Substitutions in a minibinder against bacterioferritin

The target was bacterioferritin, a bacterial iron-storage protein. The site spanned two helical stretches and a neighboring loop, with exposed hydrophobic side chains bordered by polar and charged ones. All structures and binding effects described here were computed, and none was measured.

Target sequence: MEKAKIIEALNKDRADELAAIIQYMGHHYMAEGMESPAVIEMFKSTAIDEMKHAEMLAERISYLGGEPTTQPSNIKRGGDLRKMIQDDLGSENAAIAQYKEHIKLCAEEGDPTSRTMLEGILSDEEGHADNWETTLGIKK

Starting binder, 76 residues: QFSLLKMAKEFAEVSVEAFKNHPEIGYSVEDEVQIFVAFVDMLKEEYGSDDDDEEAIEELIKDLKEALEELDEKRQ

Computed backbone of the complex, before any changes:
């Protein structure tokens, strides 16, 4: 196991999760009072899921001897409701691709505990993306 | 495991870092405080809260606002 590689990957995931929390709650705030109350609540409930993911990542990073980042990565804000949903879907799709890469890395490095954790997180992210695709009317 | 105060403290911390690192996005100190309040309100609904939690949350709100105001003043 190359712990440094895994810690680096998990901290990238954590930075992205921290950014997602802020981005999704910002969209919830900006969307308050707009149409589609159920969509507005989805921003907030999705943000809570991302907070749970950020905590899971921090615990695993610490177990491996790393330092969990407190620095969020890029955050998107602004636009109308459709733009907010598109930005959040874009963030979910980027996370899905990155988690698939990091799941492969954990398998290659012989870290099945991290792999299993990331597979659970990936499942949540795919659920989020599916919800937004449905809301946008672009579900396959 | 997950606790209301732990999650609220982390959100406050990350909000400060986002405010510092993304000044161009343009939310005011009051906007950021209200975003935090909305997040905490949902945590209370999901997990419940007691009087000690409520008191700690009020201190977090005060501390968050002060930190953001300090950052905002330095930008001006």

The binder met the site with two helices and the loop between them. Its F11, V14, I35 and F39 lay against a patch formed by target L18, I21, I22, M25, Y29 and M51, while its loop approached target I75 and R77. Each variant made one substitution in the incumbent, the best design up to that point, and was compared with it.

Variant 1. E32R probably left the binder gripping the target more tightly, according to the prediction. In the binder's second helix, E32 had formed a salt bridge with target R77, whereas the arginine found no lasting partner. Binder I25 also lost its packing on R77, but binder H22 gained hydrogen bonds to the backbone of target P72 and S73. The benefit may therefore have come indirectly, from a reseated binder loop. E32R was carried forward.

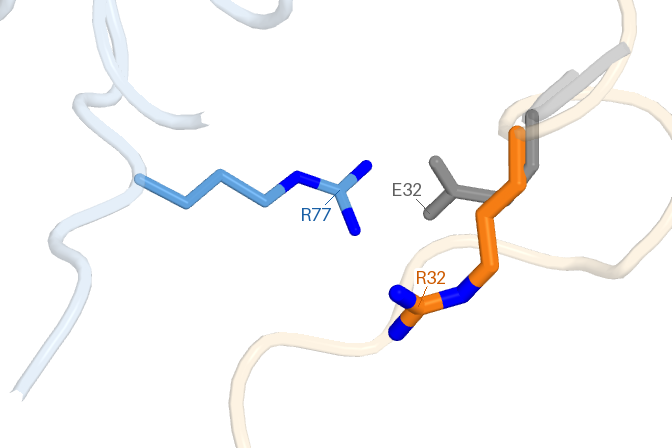
E32R beside target R77, with the old side chain in gray, the new one in orange and target residues in blue. Dashes in these pictures mark polar contacts in a single prediction; a bond that most other predictions lack is treated as absent in the text.

Variant 2. In the A18E variant, the predicted hold on the target was far weaker. The alanine, in the first helix, had only grazed target I22, P72 and I75. Glutamate packed against all three, and binder H22 lost its bond to the P72 backbone while gaining one to target N74. Pushing a charge into this tight, nonpolar space likely cost more than the added contact repaid.

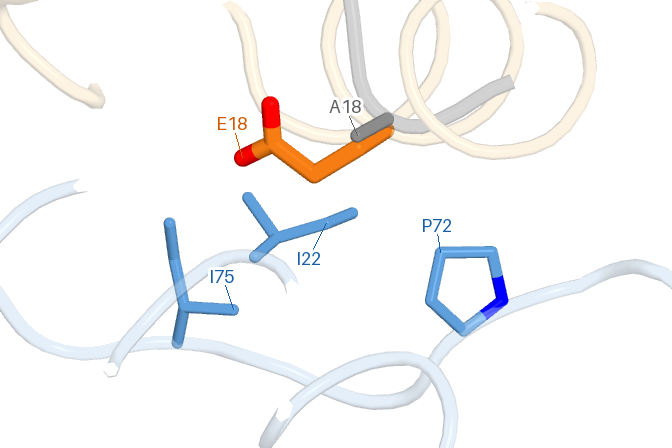
A18E with target I22, P72 and I75.

Variant 3. With F11I in place, the binder was predicted to underperform the incumbent by a wide margin. The phenylalanine had reached from the first helix across target I21, I22, M25 and M51, but isoleucine touched only I21 and M51. A hydrogen bond from binder Y47 to target K52 also disappeared. A shorter, branched side chain apparently could not cover the patch as a flat ring did.

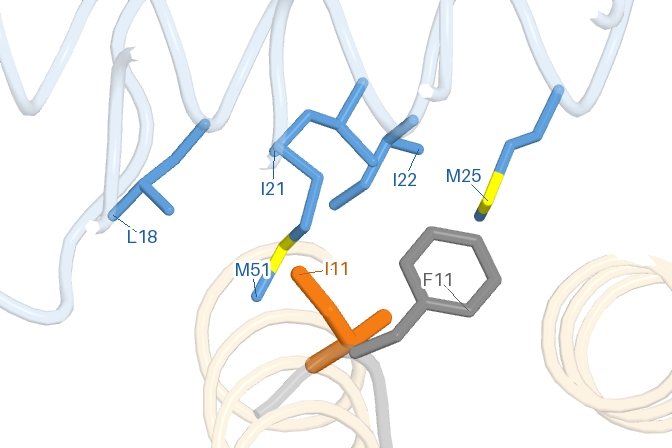
F11I with target L18, I21, I22, M25 and M51.

Variant 4. H22Q was predicted to tighten binding. From the binder's loop, histidine had hydrogen-bonded to the backbone of target P72 and S73. Glutamine kept both bonds, added a third to the I75 backbone, and packed on N74 and I75. Its flexible amide, both donor and acceptor, seemed a better fit for that exposed main chain. Elsewhere, binder E46 gained a salt bridge with target K52, while binder F11 lost contact with target M25 and M51. H22Q joined E32R in the incumbent.

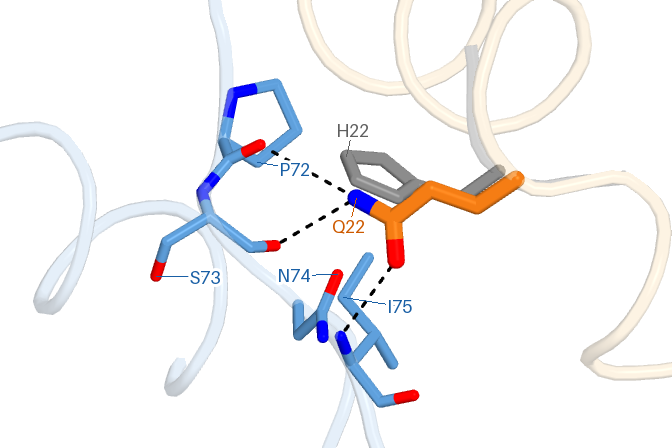
H22Q with target P72, S73, N74 and I75.

Variant 5. In the L43A variant, the modelled hold was essentially unchanged. The second-helix leucine had rested on target M51, which alanine scarcely reached. Neighboring binder M42 left target K44 and picked up M25, A47 and M51, perhaps making up for the missing bulk. The incumbent stayed.

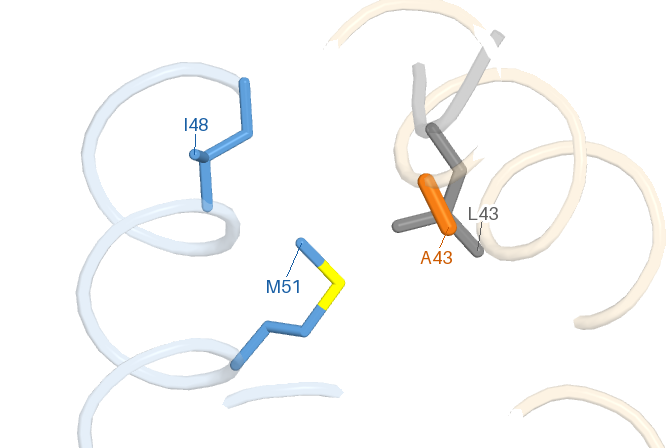
L43A with target I48 and M51.

Variant 6. With Q22F, the binder fell far short of the incumbent in predicted binding. Phenylalanine lay against target S73 and N74 but made none of glutamine's three hydrogen bonds to the target backbone, and binder I25 lost its packing on target R77. The ring has no polar atoms to offer, which suggested that surface contact could not replace those bonds.

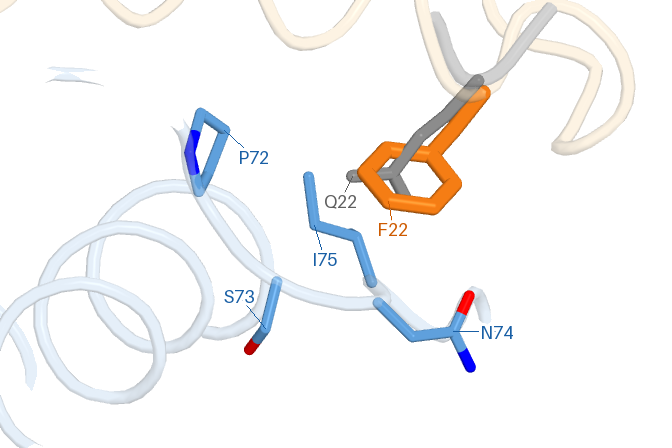
Q22F with target P72, S73, N74 and I75.

Variant 7. D31E left predicted binding about as tight as before. The aspartate, in the second helix, had both packed on target Y29 and hydrogen-bonded to it. The longer glutamate kept only the packing, amid scattered gains and losses elsewhere. That hydrogen bond appeared dispensable, and the substitution was not kept.

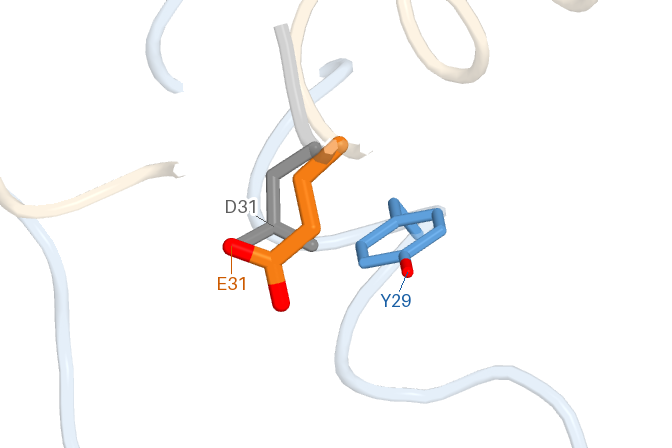
D31E with target Y29.

Variant 8. In the Y27I variant, the computed hold was much weaker. The binder's loop tyrosine had packed on target G26, M30 and R77. Isoleucine made no stable contact, and the whole binder shifted, losing the packing of its M7 on target M51 and the hydrogen bonds from its N21 and Q22 to target Q71 and P72. Such widespread change suggested that the tyrosine helped fix the binder's position.

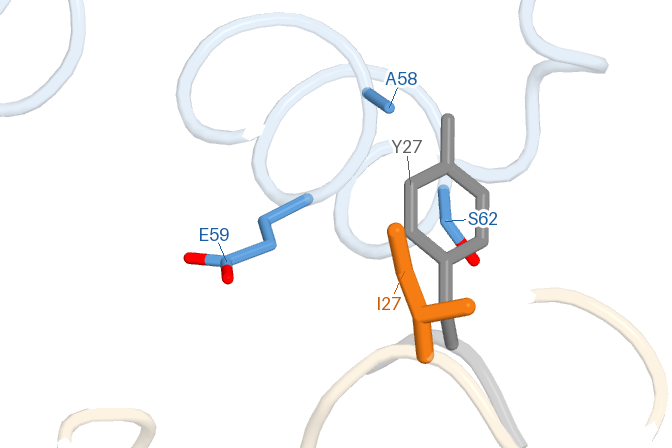
Y27I with target A58, E59 and S62, the old binder overlaid on the new pose.

Variant 9. With Q22M in place, the binder was expected to perform far below the incumbent. Methionine, similar to glutamine in length and flexibility, preserved the packing on target N74 and I75 but none of the backbone hydrogen bonds. Binder I25 and Y27 also came away from target R77 and G26, respectively. This pointed to the amide's polarity, more than its shape, as the useful feature.

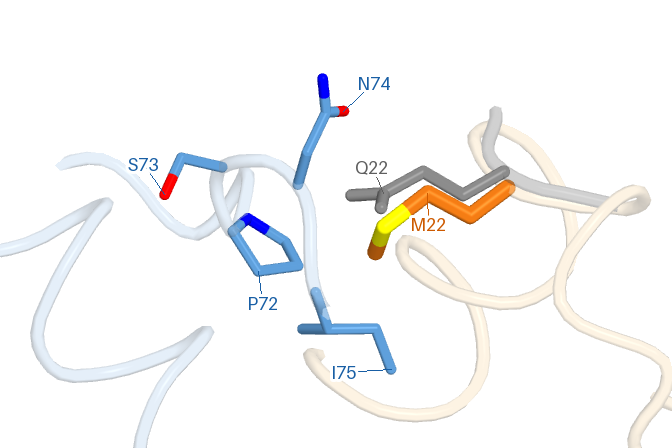
Q22M with target P72, S73, N74 and I75.

Variant 10. E10Q probably left binding just as tight, by the model's estimate. The first-helix glutamate had formed a salt bridge with target R14 while sitting near the like charge of target E55. Neutral glutamine hydrogen-bonded to both. Giving up an attraction and relieving a repulsion plausibly cancelled out, and the incumbent kept E10.

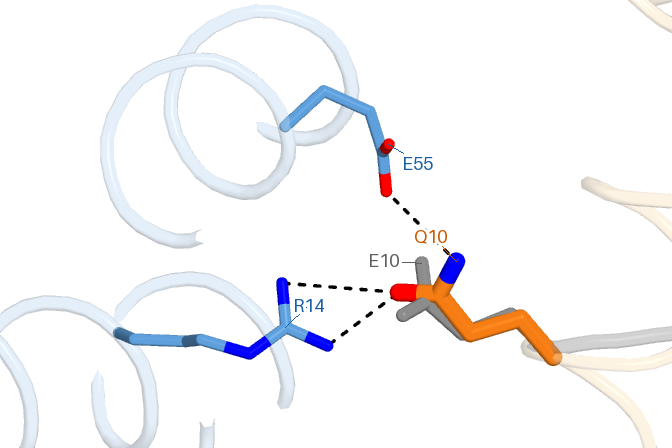
E10Q with target R14 and E55.

Variant 11. In the Q34F variant, the predicted hold was weaker. Both side chains packed on target Y29 from the second helix, so the aromatic ring brought no new partner. The only loss was the packing of binder I25 on target R77, and the contacts did not clearly explain the decline.

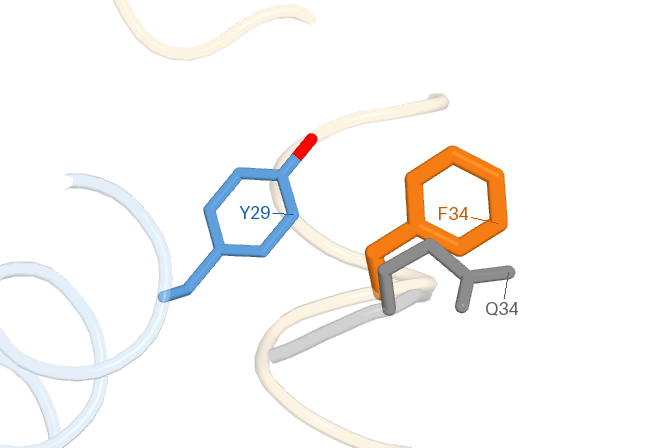
Q34F with target Y29.

Variant 12. With Q22V, the binder was predicted to trail the incumbent by a long way. No reliable bound arrangement emerged, so its contacts could not be read. Valine is short and nonpolar, and presumably could not replace glutamine's bonds to the backbone of target P72, S73 and I75, consistent with the phenylalanine and methionine results.

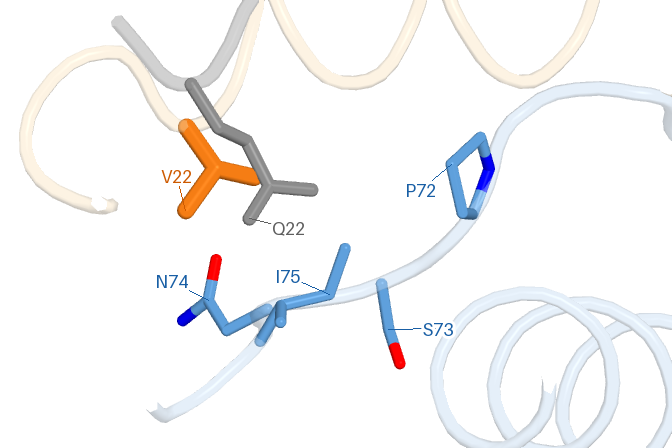
Q22V with target P72, S73, N74 and I75.

Variant 13. E45D made little difference to predicted binding. The second-helix glutamate had formed a salt bridge with target K44, and aspartate, one carbon shorter, hardly reached the lysine. This pair at the rim probably contributed little, as is common for charges exposed to water. The incumbent was retained.

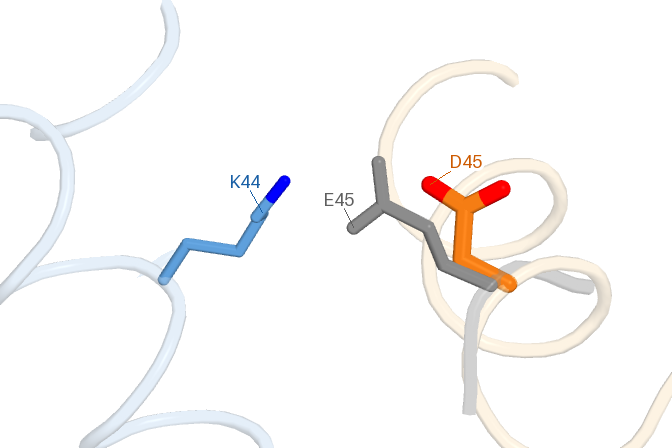
E45D with target K44.

Variant 14. In the Y27Q variant, the expected hold was far weaker. Glutamine only brushed target G26, giving up the tyrosine's packing there and on target M30 and R77. The binder's own G26 also lost its backbone hydrogen bond to R77. Since neither a branched hydrophobe nor a polar amide had served, the broad, long tyrosine side chain seemed necessary to span these residues.

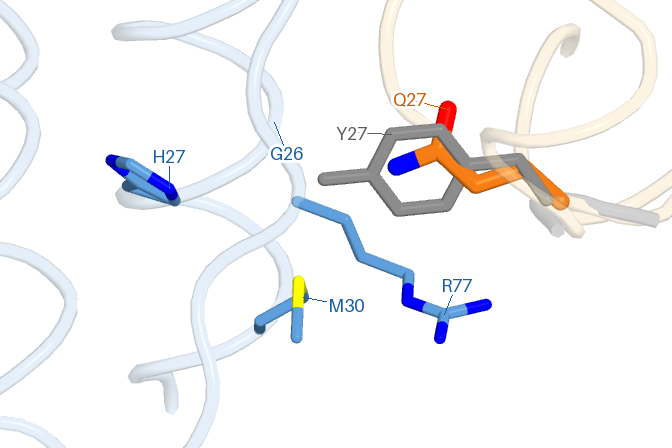
Y27Q with target G26, H27, M30 and R77.

Variant 15. With I25Y in place, the binder greatly underperformed the incumbent in the prediction. The loop isoleucine had packed on target I75 and R77. Tyrosine kept both, reached target I22 and made a backbone hydrogen bond to R77. However, binder Q22 lost its bond to the target P72 backbone, and binder G26 lost its bond to R77. The larger ring may have crowded the two loops out of their best fit.

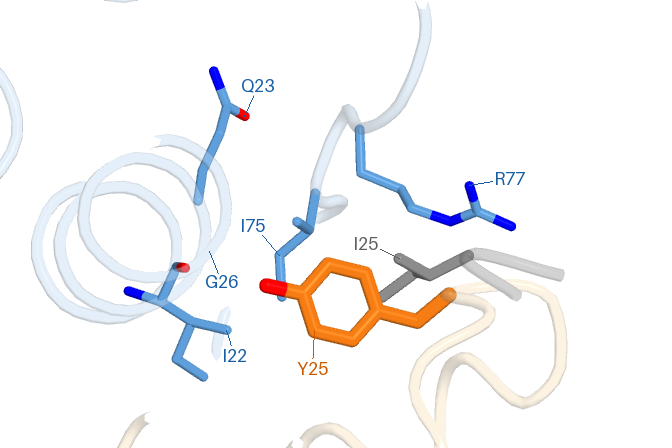
I25Y with target I22, Q23, G26, I75 and R77.

Variant 16. E17D was predicted to leave binding about level. The first-helix glutamate had hydrogen-bonded to target Q71 and packed against it. Aspartate packed on Q71 and P72 without that bond, and binder N21 lost its bond to Q71 as well. These polar contacts appeared to matter little, and the substitution was set aside.

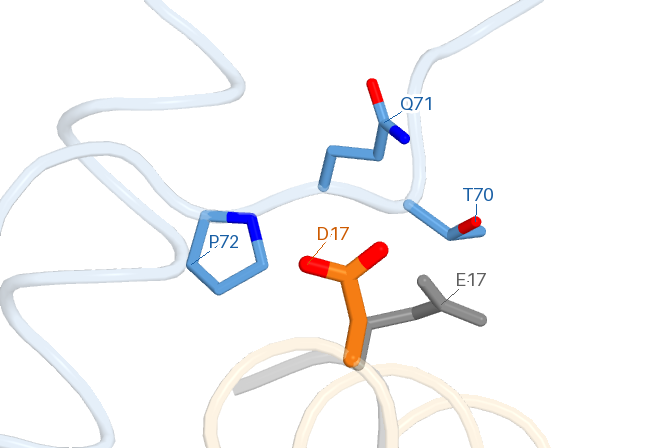
E17D with target T70, Q71 and P72.

Variant 17. In the I35M variant, the computed hold was stronger. From the second helix, methionine packed on the same target residues as isoleucine: M25, G26 and Y29. Farther away, binder F2, K6 and E10 gained packing on target M56, E55 and M51, respectively, while a few contacts lapsed, including that of binder F39 with target I21. The unbranched, flexible side chain may have let the helices settle better, though the contacts did not establish this. I35M was carried forward with E32R and H22Q.

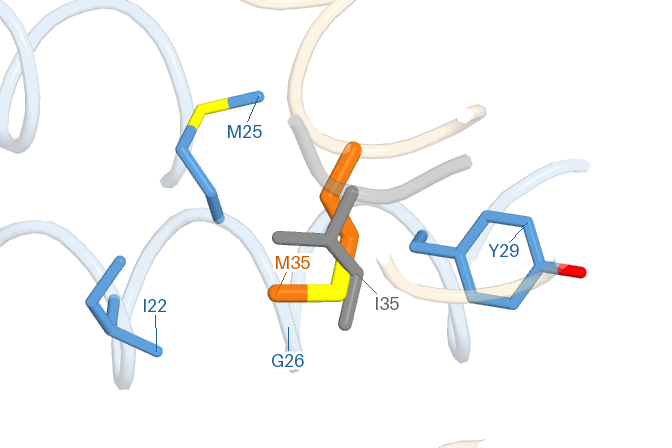
I35M with target I22, M25, G26 and Y29.

Variant 18. With I25L, the binder roughly matched the incumbent in predicted binding. Leucine kept the packing on target I75 and the backbone hydrogen bond to R77, but no longer packed on R77. Binder Q22 exchanged its bonds to the target P72 and S73 backbone for one to N74. An aliphatic residue of the same size thus seemed acceptable, as did some change in the glutamine's partners. The incumbent kept I25.

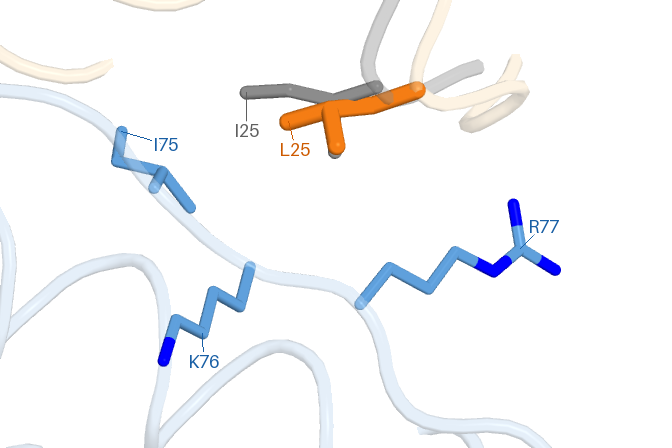
I25L with target I75, K76 and R77.

Variant 19. F11Y probably left the binder holding just as tightly, as modelled. Tyrosine packed on target I21, I22 and M25, as phenylalanine had, and the only loss was the packing of binder E17 on target Q71. Set beside the isoleucine result, this suggested that the aromatic ring mattered and the added hydroxyl did not. The incumbent stood.

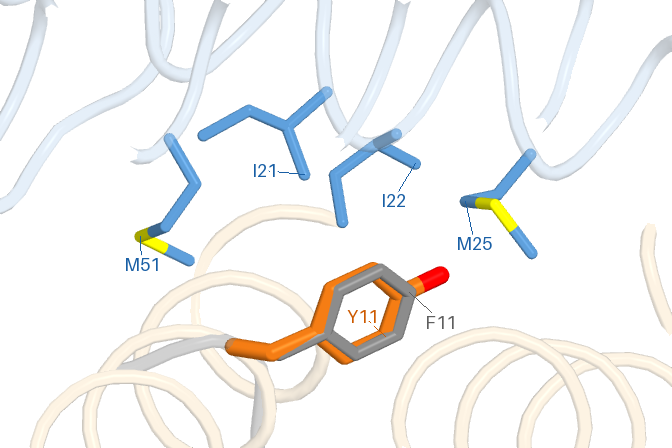
F11Y with target I21, I22, M25 and M51.

The best design was variant 17, which combined E32R, H22Q and I35M. It was predicted to bind far better than the starting design, and its modelled interface was one of high confidence.

Final binder: QFSLLKMAKEFAEVSVEAFKNQPEIGYSVEDRVQMFVAFVDMLKEEYGSDDDDEEAIEELIKDLKEALEELDEKRQ

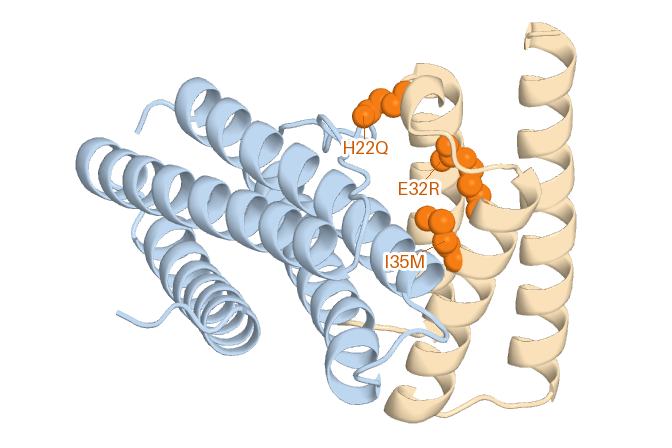
The final complex, with the target in pale blue, the binder in pale orange and the side chains that differ from the start as orange spheres.

On the target's hydrophobic patch, the predictions favored an aromatic ring at binder position 11, over target I21, I22 and M25, and methionine over isoleucine at position 35, against target M25, G26 and Y29. Binder V14 and F39 also packed on this surface but were never varied. In the binder's loop, they favored glutamine at 22 to hydrogen-bond with the target backbone from P72 to I75, isoleucine or leucine at 25 against target I75, and tyrosine at 27 across target G26, M30 and R77. Arginine was preferred to glutamate at 32, despite the lost salt bridge.

The predictions disfavored nonpolar side chains at binder position 22, smaller nonaromatic ones at 11 and 27, glutamate in the tight space at 18, tyrosine at 25 and, less sharply, phenylalanine at 34. They were indifferent to the conservative polar changes at 10, 17, 31 and 45, and to alanine at 43. Overall, they favored covering the hydrophobic patch and fitting closely against the target's loop over preserving individual salt bridges at the rim.